Mutational analysis of a minibinder against a Streptomyces tetratricopeptide repeat protein

The starting design was a 74-residue minibinder that sat with its first and fourth helices against a largely helical surface of a Streptomyces tetratricopeptide repeat protein. All structures and effects described here were computed, and none was confirmed by experiment.

Target sequence, possibly one domain of the protein: YHELGVVAQDRGRLEDAEDWYRKSLTINEDLDNRHGMASTYHQLGVVAQLRGRLEDAEDWYRKSLTINEDLDNRPGMASTYHQLGVVAQLRGRLEDAEDWYRKSLTI

Starting design: MERFVEKFLEVFDLSENERRAVRAIGEVVDALGGSEEARQKVANIIRDNGLSGRSEDFALAVFEQFVNAWEAAQ

Co-folded model of the target and the binder:
Amino acid sequence: YHELGVVAQDRGRLEDAEDWYRKSLTINEDLDNRHGMASTYHQLGVVAQLRGRLEDAEDWYRKSLTINEDLDNRPGMASTYHQLGVVAQLRGRLEDAEDWYRKSLTI
Amino acid sequence: MERFVEKFLEVFDLSENERRAVRAIGEVVDALGGSEEARQKVANIIRDNGLSGRSEDFALAVFEQFVNAWEAAQ
């Protein structure tokens, strides 16, 4: 998995980034590019997390994880497990966070 | 990569400078994937087409998406 996108670091750019990734998701869906869908879901999770929308971030990451699991994309799974751990930790779900981190380390 | 480029040109409402950049980025990714050389060429494309602010950010996001599509096709 690649690094987090470099597109958005502040609030105004985060809204623009979300719009771009939603449109990009439509394109990947139209072309049945499942790897691109998983990557785009992950990036939407990152944007939601940076905007403080932790429940939305978890939802996006879970969508990414489902596709990465279907594709047996272990690097993508590891990255997504890690981010789910970060989100769980930020939500005070420390046991869940530990479980996610362990999955990230062992995949 | 042509289908991905065409879809981005269709879906996003782009200036002429942005359209040229998107096409050029597609060519770079077709040839070089997401390599460091590709990243440098994309930086040059952004500069050469006068993209700044949101247009620069858009072009970088496009590059990332095109690399993802290129990797899926490998």

In binder helix 1, Arg3, Phe4, Lys7, Phe8 and Val11 covered a patch around target Ile27 and Leu31, and Lys7 formed a salt bridge with target Asp30. Binder Phe12, in the following loop, joined Phe58 and Ala61 of helix 4 around target Trp20. Helix 4 also supplied salt bridges, from Arg54 to target Asp16 and from Asp57 to target Arg13, and hydrogen bonds through Gln65 and Asn68. Each binder variant was compared with the parent sequence, the best design at that point.

(1) E71D was predicted to be binding-neutral. Neither acidic side chain made a steady target contact from this position late in helix 4, which probably explained the tolerance for a shorter one. The parent sequence was retained.

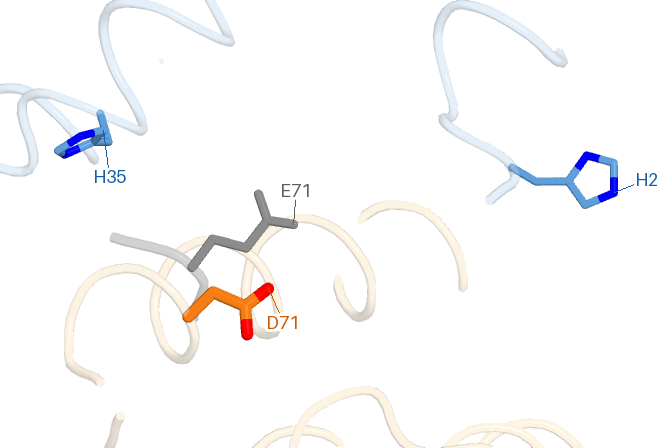
E71D near target His2 and His35, with the old side chain in gray, the new one in orange and target residues in blue. Throughout, dashed lines are the polar contacts of just the one model drawn; some don't hold up in repeat predictions, and the text doesn't count them.

(2) With F8Y, predicted binding went up. The helix 1 ring still lay against target Ile27, and its new hydroxyl formed a hydrogen bond to target Ser24, which lost its bond to binder Gln65. Binder Arg54 also gained contact with target Trp20. Tyrosine appeared to suit this border between nonpolar and polar surface, and F8Y was carried forward.

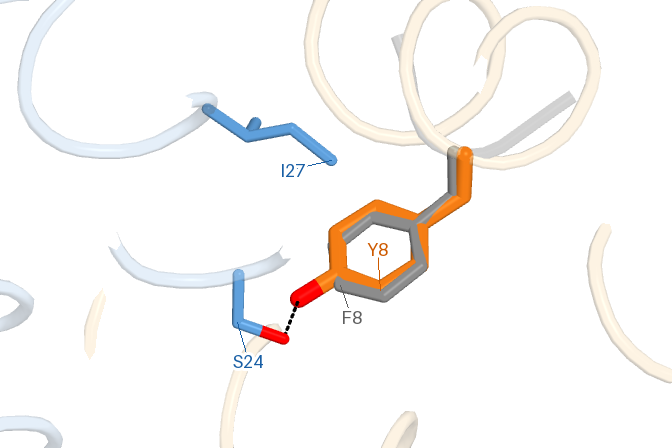
F8Y with target Ser24 and Ile27.

(3) After F58W, the modelled interface was plausibly less stable. Both rings contacted target Trp20, so the contacts offered no clear cause, although the larger indole may have fitted less comfortably. The mutation was dropped.

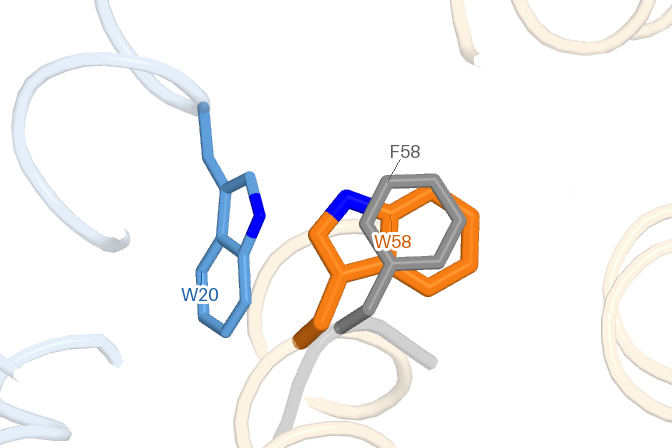
F58W beside target Trp20.

(4) Y8F/V11L was a large loss for predicted binding. The variant could not be placed reliably on the target. Y8F removed the hydroxyl that bonded to target Ser24, while V11L enlarged a helix 1 side chain resting on target Lys23 and Ile27. The loss exceeded the earlier gain from tyrosine, suggesting that leucine added a cost, though it was not tested alone. Neither mutation was kept.

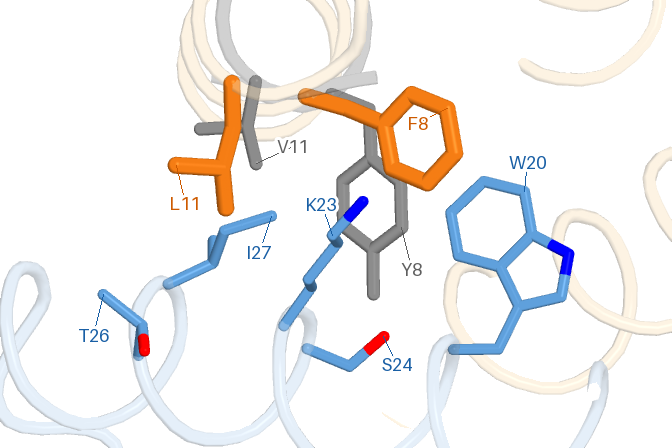
Y8F/V11L with target Trp20, Lys23, Ser24, Thr26 and Ile27.

(5) With G53W, predicted binding went down sharply. The loop glycine had made no steady target contact, and the variant's position on the target was uncertain. A bulky residue may have disturbed the turn into helix 4, since glycine allows backbone shapes that other residues disfavor. The parent sequence stood.

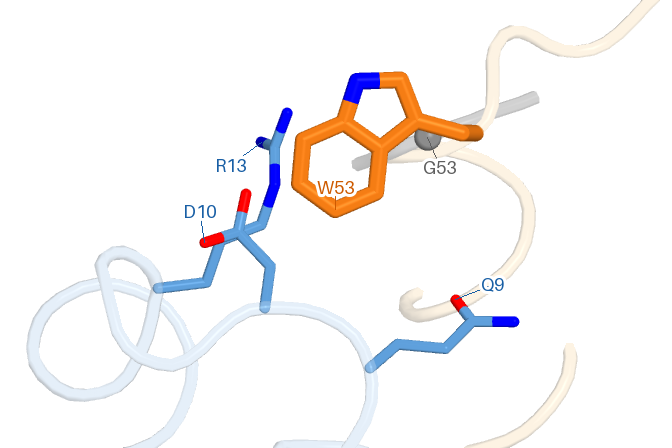
G53W laid onto the parent sequence's pose, with target Gln9, Asp10 and Arg13.

(6) The modelled interface after F4Y/E64D was plausibly more stable. Binder Tyr4 preserved the ring contacts with target Ile27 and Leu31 and added hydrogen bonds to target Asn28 and Asn33. In helix 4, Glu64 had grazed target Tyr21 and Gln43, whereas Asp64 had no steady partner, and binder Ala72 lost contact with target His35. The new hydrogen bonds offered a possible explanation, but the mutations were not separated. Both were carried forward.

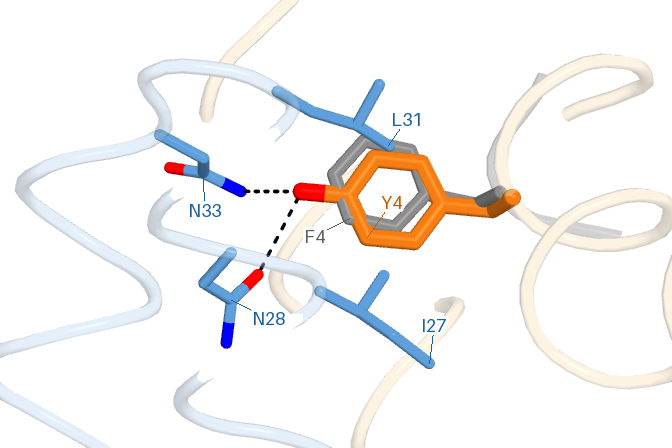
F4Y with target Ile27, Asn28, Leu31 and Asn33.

(7) R54K was a loss for predicted binding. Lysine maintained the salt bridge to target Asp16 but gave up the contact with target Trp20, while binder Gln65 gained a hydrogen bond to target Asn28. Charge alone seemed insufficient, perhaps because arginine's longer side chain and flat end could serve both partners. Arginine was retained.

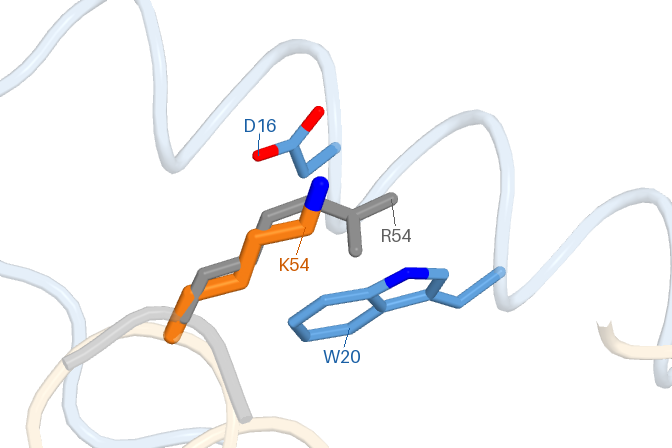
R54K with target Asp16 and Trp20.

(8) With L60G, predicted binding stayed about level. This helix 4 position had no steady target contact before or after, consistent with little role at the interface, although glycine generally destabilizes helices. The mutation was not adopted.

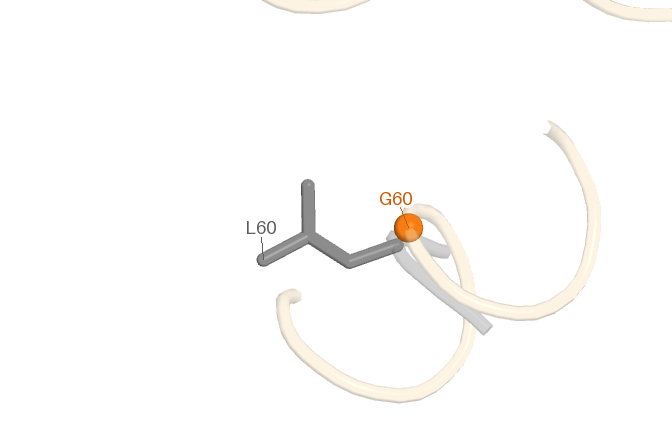
L60G, with no target residue close enough to be drawn.

(9) After F58W/A69S, the modelled interface was plausibly far less stable. No dependable bound arrangement emerged. In the parent sequence, Phe58 had rested on target Trp20 and Ala69 had only brushed target Asn33. F58W had already been unfavorable alone, but in an earlier background, so the larger loss could not be assigned to serine. Both mutations were discarded.

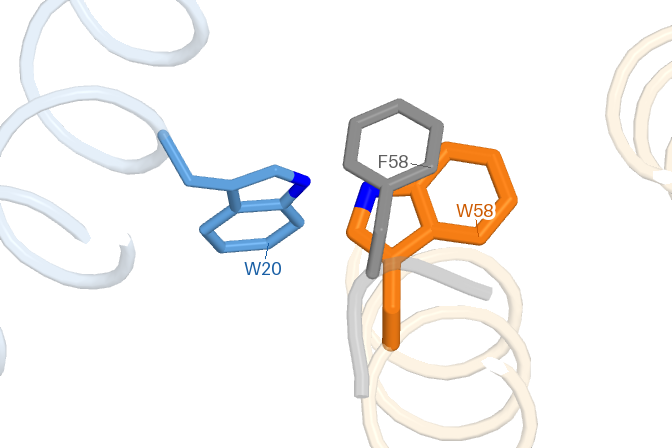
F58W, from the F58W/A69S variant, with target Trp20.

(10) K7E was a predicted loss for binding. The helix 1 lysine had lain across target Ile27 and Leu31 and paired with target Asp30. Glutamate kept only the Ile27 contact and brought a negative charge close to the aspartate, probably replacing attraction with repulsion. Lysine was kept.

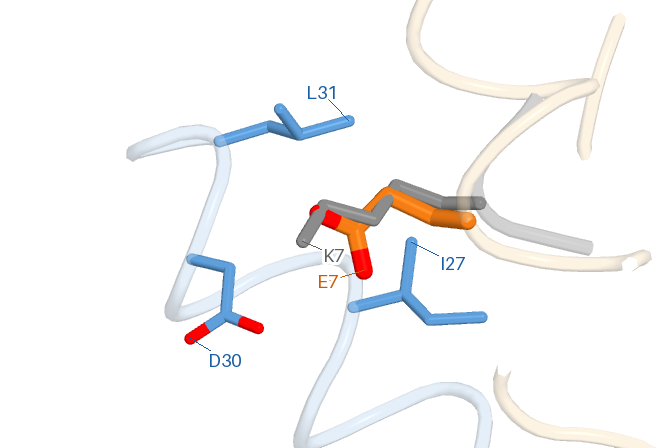
K7E with target Ile27, Asp30 and Leu31.

(11) With F12I, predicted binding fell steeply. The loop phenylalanine had nestled against target Trp20 and Lys23, and the variant could not be positioned with confidence. The shorter, branched isoleucine presumably could not replace the ring's reach and flat face. The parent sequence was unchanged.

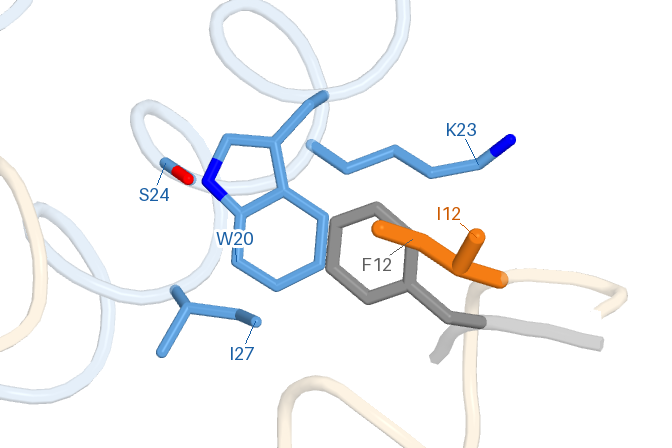
F12I with target Trp20, Lys23, Ser24 and Ile27.

(12) The modelled interface after F58I was plausibly much less stable. Isoleucine still touched target Trp20, but packing was lost between binder Arg54 and target Asp16 and between binder Asp57 and target Trp20. A hydrogen bond gained from binder Gln65 to target Asn28 did not compensate. Together with F58W, this suggested that phenylalanine's particular shape helped seat helix 4, and it was retained.

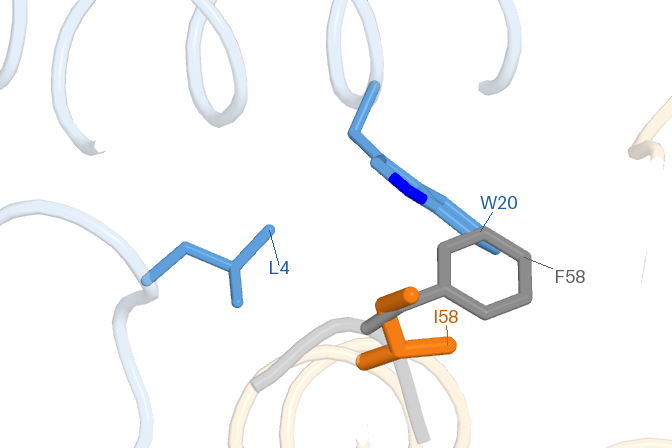
F58I with target Leu4 and Trp20.

(13) A61F was a large gain for predicted binding. The helix 4 alanine had scarcely reached target Leu4 and Trp20 in the parent sequence, whereas phenylalanine lay against target Trp20 and Tyr21, apparently filling spare room beside these aromatic residues. Binder Gln65 regained its hydrogen bond to target Ser24, and binder Tyr4 lost its bond to target Asn28. This variant became the parent sequence.

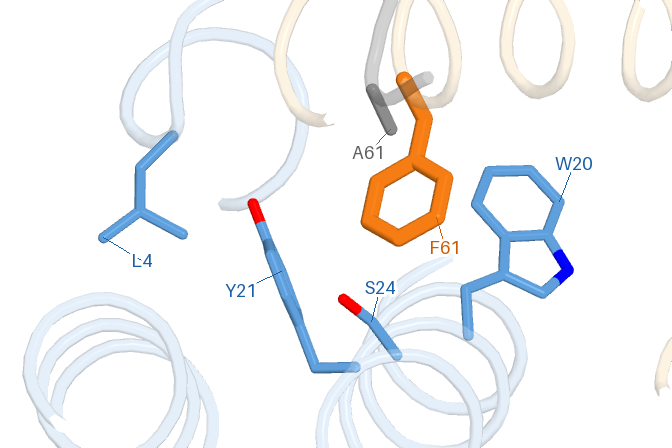
A61F with target Leu4, Trp20, Tyr21 and Ser24.

(14) With R3K/N68E, predicted binding stayed roughly where it was. Binder Lys3 contacted target Leu31 as arginine had, and binder Glu68 turned a marginal contact with target Ser39 into a hydrogen bond. That bond may have offered little over bonding to water, or the two effects may have cancelled. Neither mutation was carried forward.

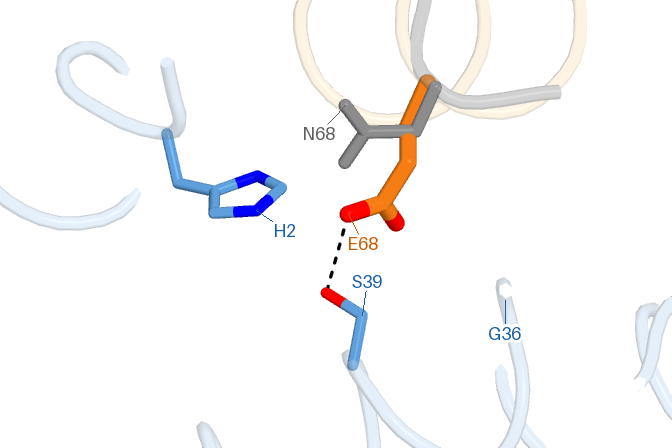
N68E with target His2, Gly36 and Ser39.

(15) After G53W, now made in the parent sequence containing Phe61, the modelled interface was plausibly less stable. Tryptophan leaned on target Arg13, which glycine had only skimmed, but neighboring binder Arg54 lost its packing against target Asp16 and Trp20. Bulk in this loop again seemed to disturb the start of helix 4, and glycine was kept.

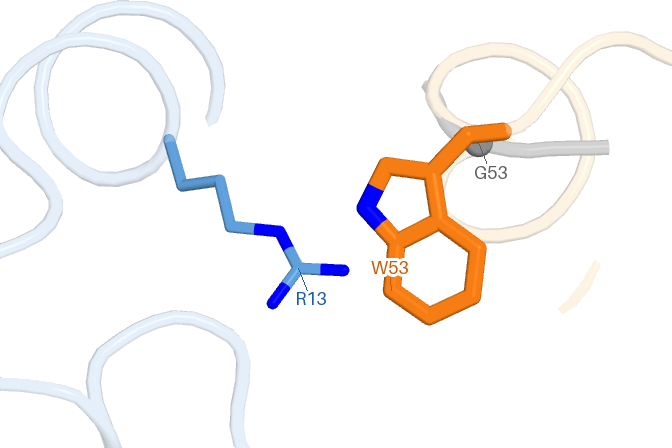
G53W beside target Arg13.

(16) F58I/Q65K was a loss for predicted binding. Binder Ile58 remained against target Trp20. Binder Lys65 exchanged the hydrogen bond to target Ser24 for one to target Gln43 and contacted target Tyr21, while binder Phe61 gained contact with target Ser24. The earlier F58I result made that mutation a likely contributor, but the effect of Q65K alone was unknown. The variant was set aside.

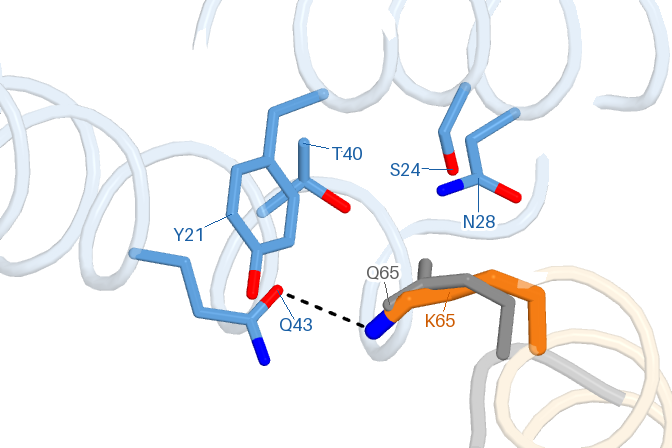
Q65K with target Tyr21, Ser24, Asn28, Thr40 and Gln43.

(17) The modelled interface after D57E was plausibly as stable as before. Glutamate preserved both the salt bridge to target Arg13 and the contact with target Trp20, suggesting that this helix 4 site accepted an acid of either length. Aspartate was retained.

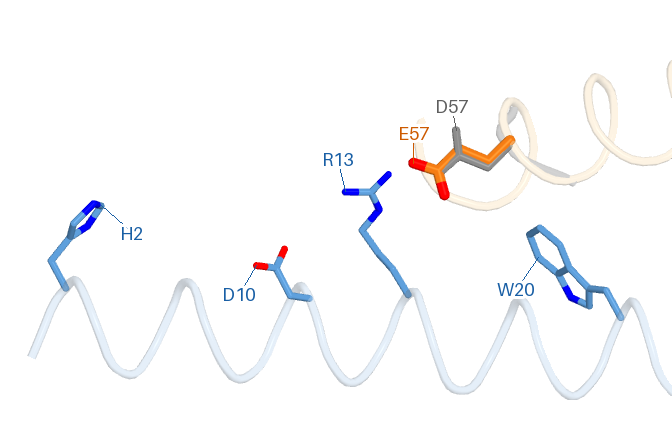
D57E with target His2, Asp10, Arg13 and Trp20.

The best design was variant 13, which carried F4Y/F8Y/A61F/E64D. Its interface was modelled with confidence, and its predicted binding was far better than that of the starting design.

Final design: MERYVEKYLEVFDLSENERRAVRAIGEVVDALGGSEEARQKVANIIRDNGLSGRSEDFALFVFDQFVNAWEAAQ

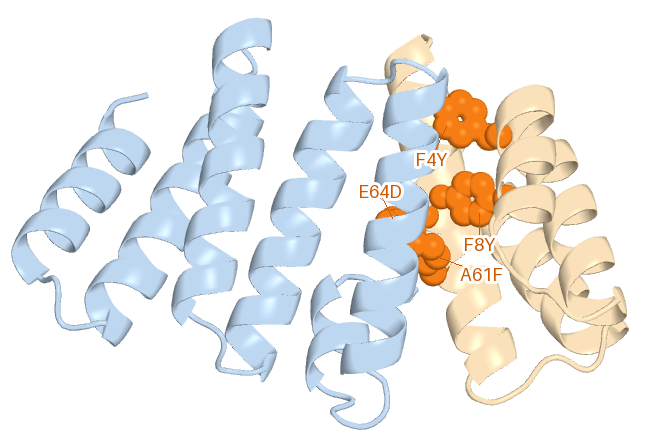
The final complex, with the target in pale blue, the binder in pale orange and side chains that differ from the start as orange spheres.

Overall, the predictions favored a binder that surrounded target Trp20 with phenylalanines at positions 12, 58 and 61, the last also reaching target Tyr21 and giving the largest gain. At the patch around target Ile27 and Leu31, they favored rings with a polar tip: binder Tyr8 bonded to target Ser24 and, less certainly, binder Tyr4 bonded to target Asn33, with a compact valine retained at position 11. Complementary charges flanked these contacts, with binder Lys7 facing target Asp30, binder Arg54 spanning target Asp16 and Trp20, and either acid at binder position 57 facing target Arg13. In the binder, the predictions disfavored isoleucine at 12 or 58, tryptophan at 58 or in place of the loop Gly53, lysine at 54 and a negative charge at 7, while the mutations at the noncontacting positions 60 and 71 made little difference.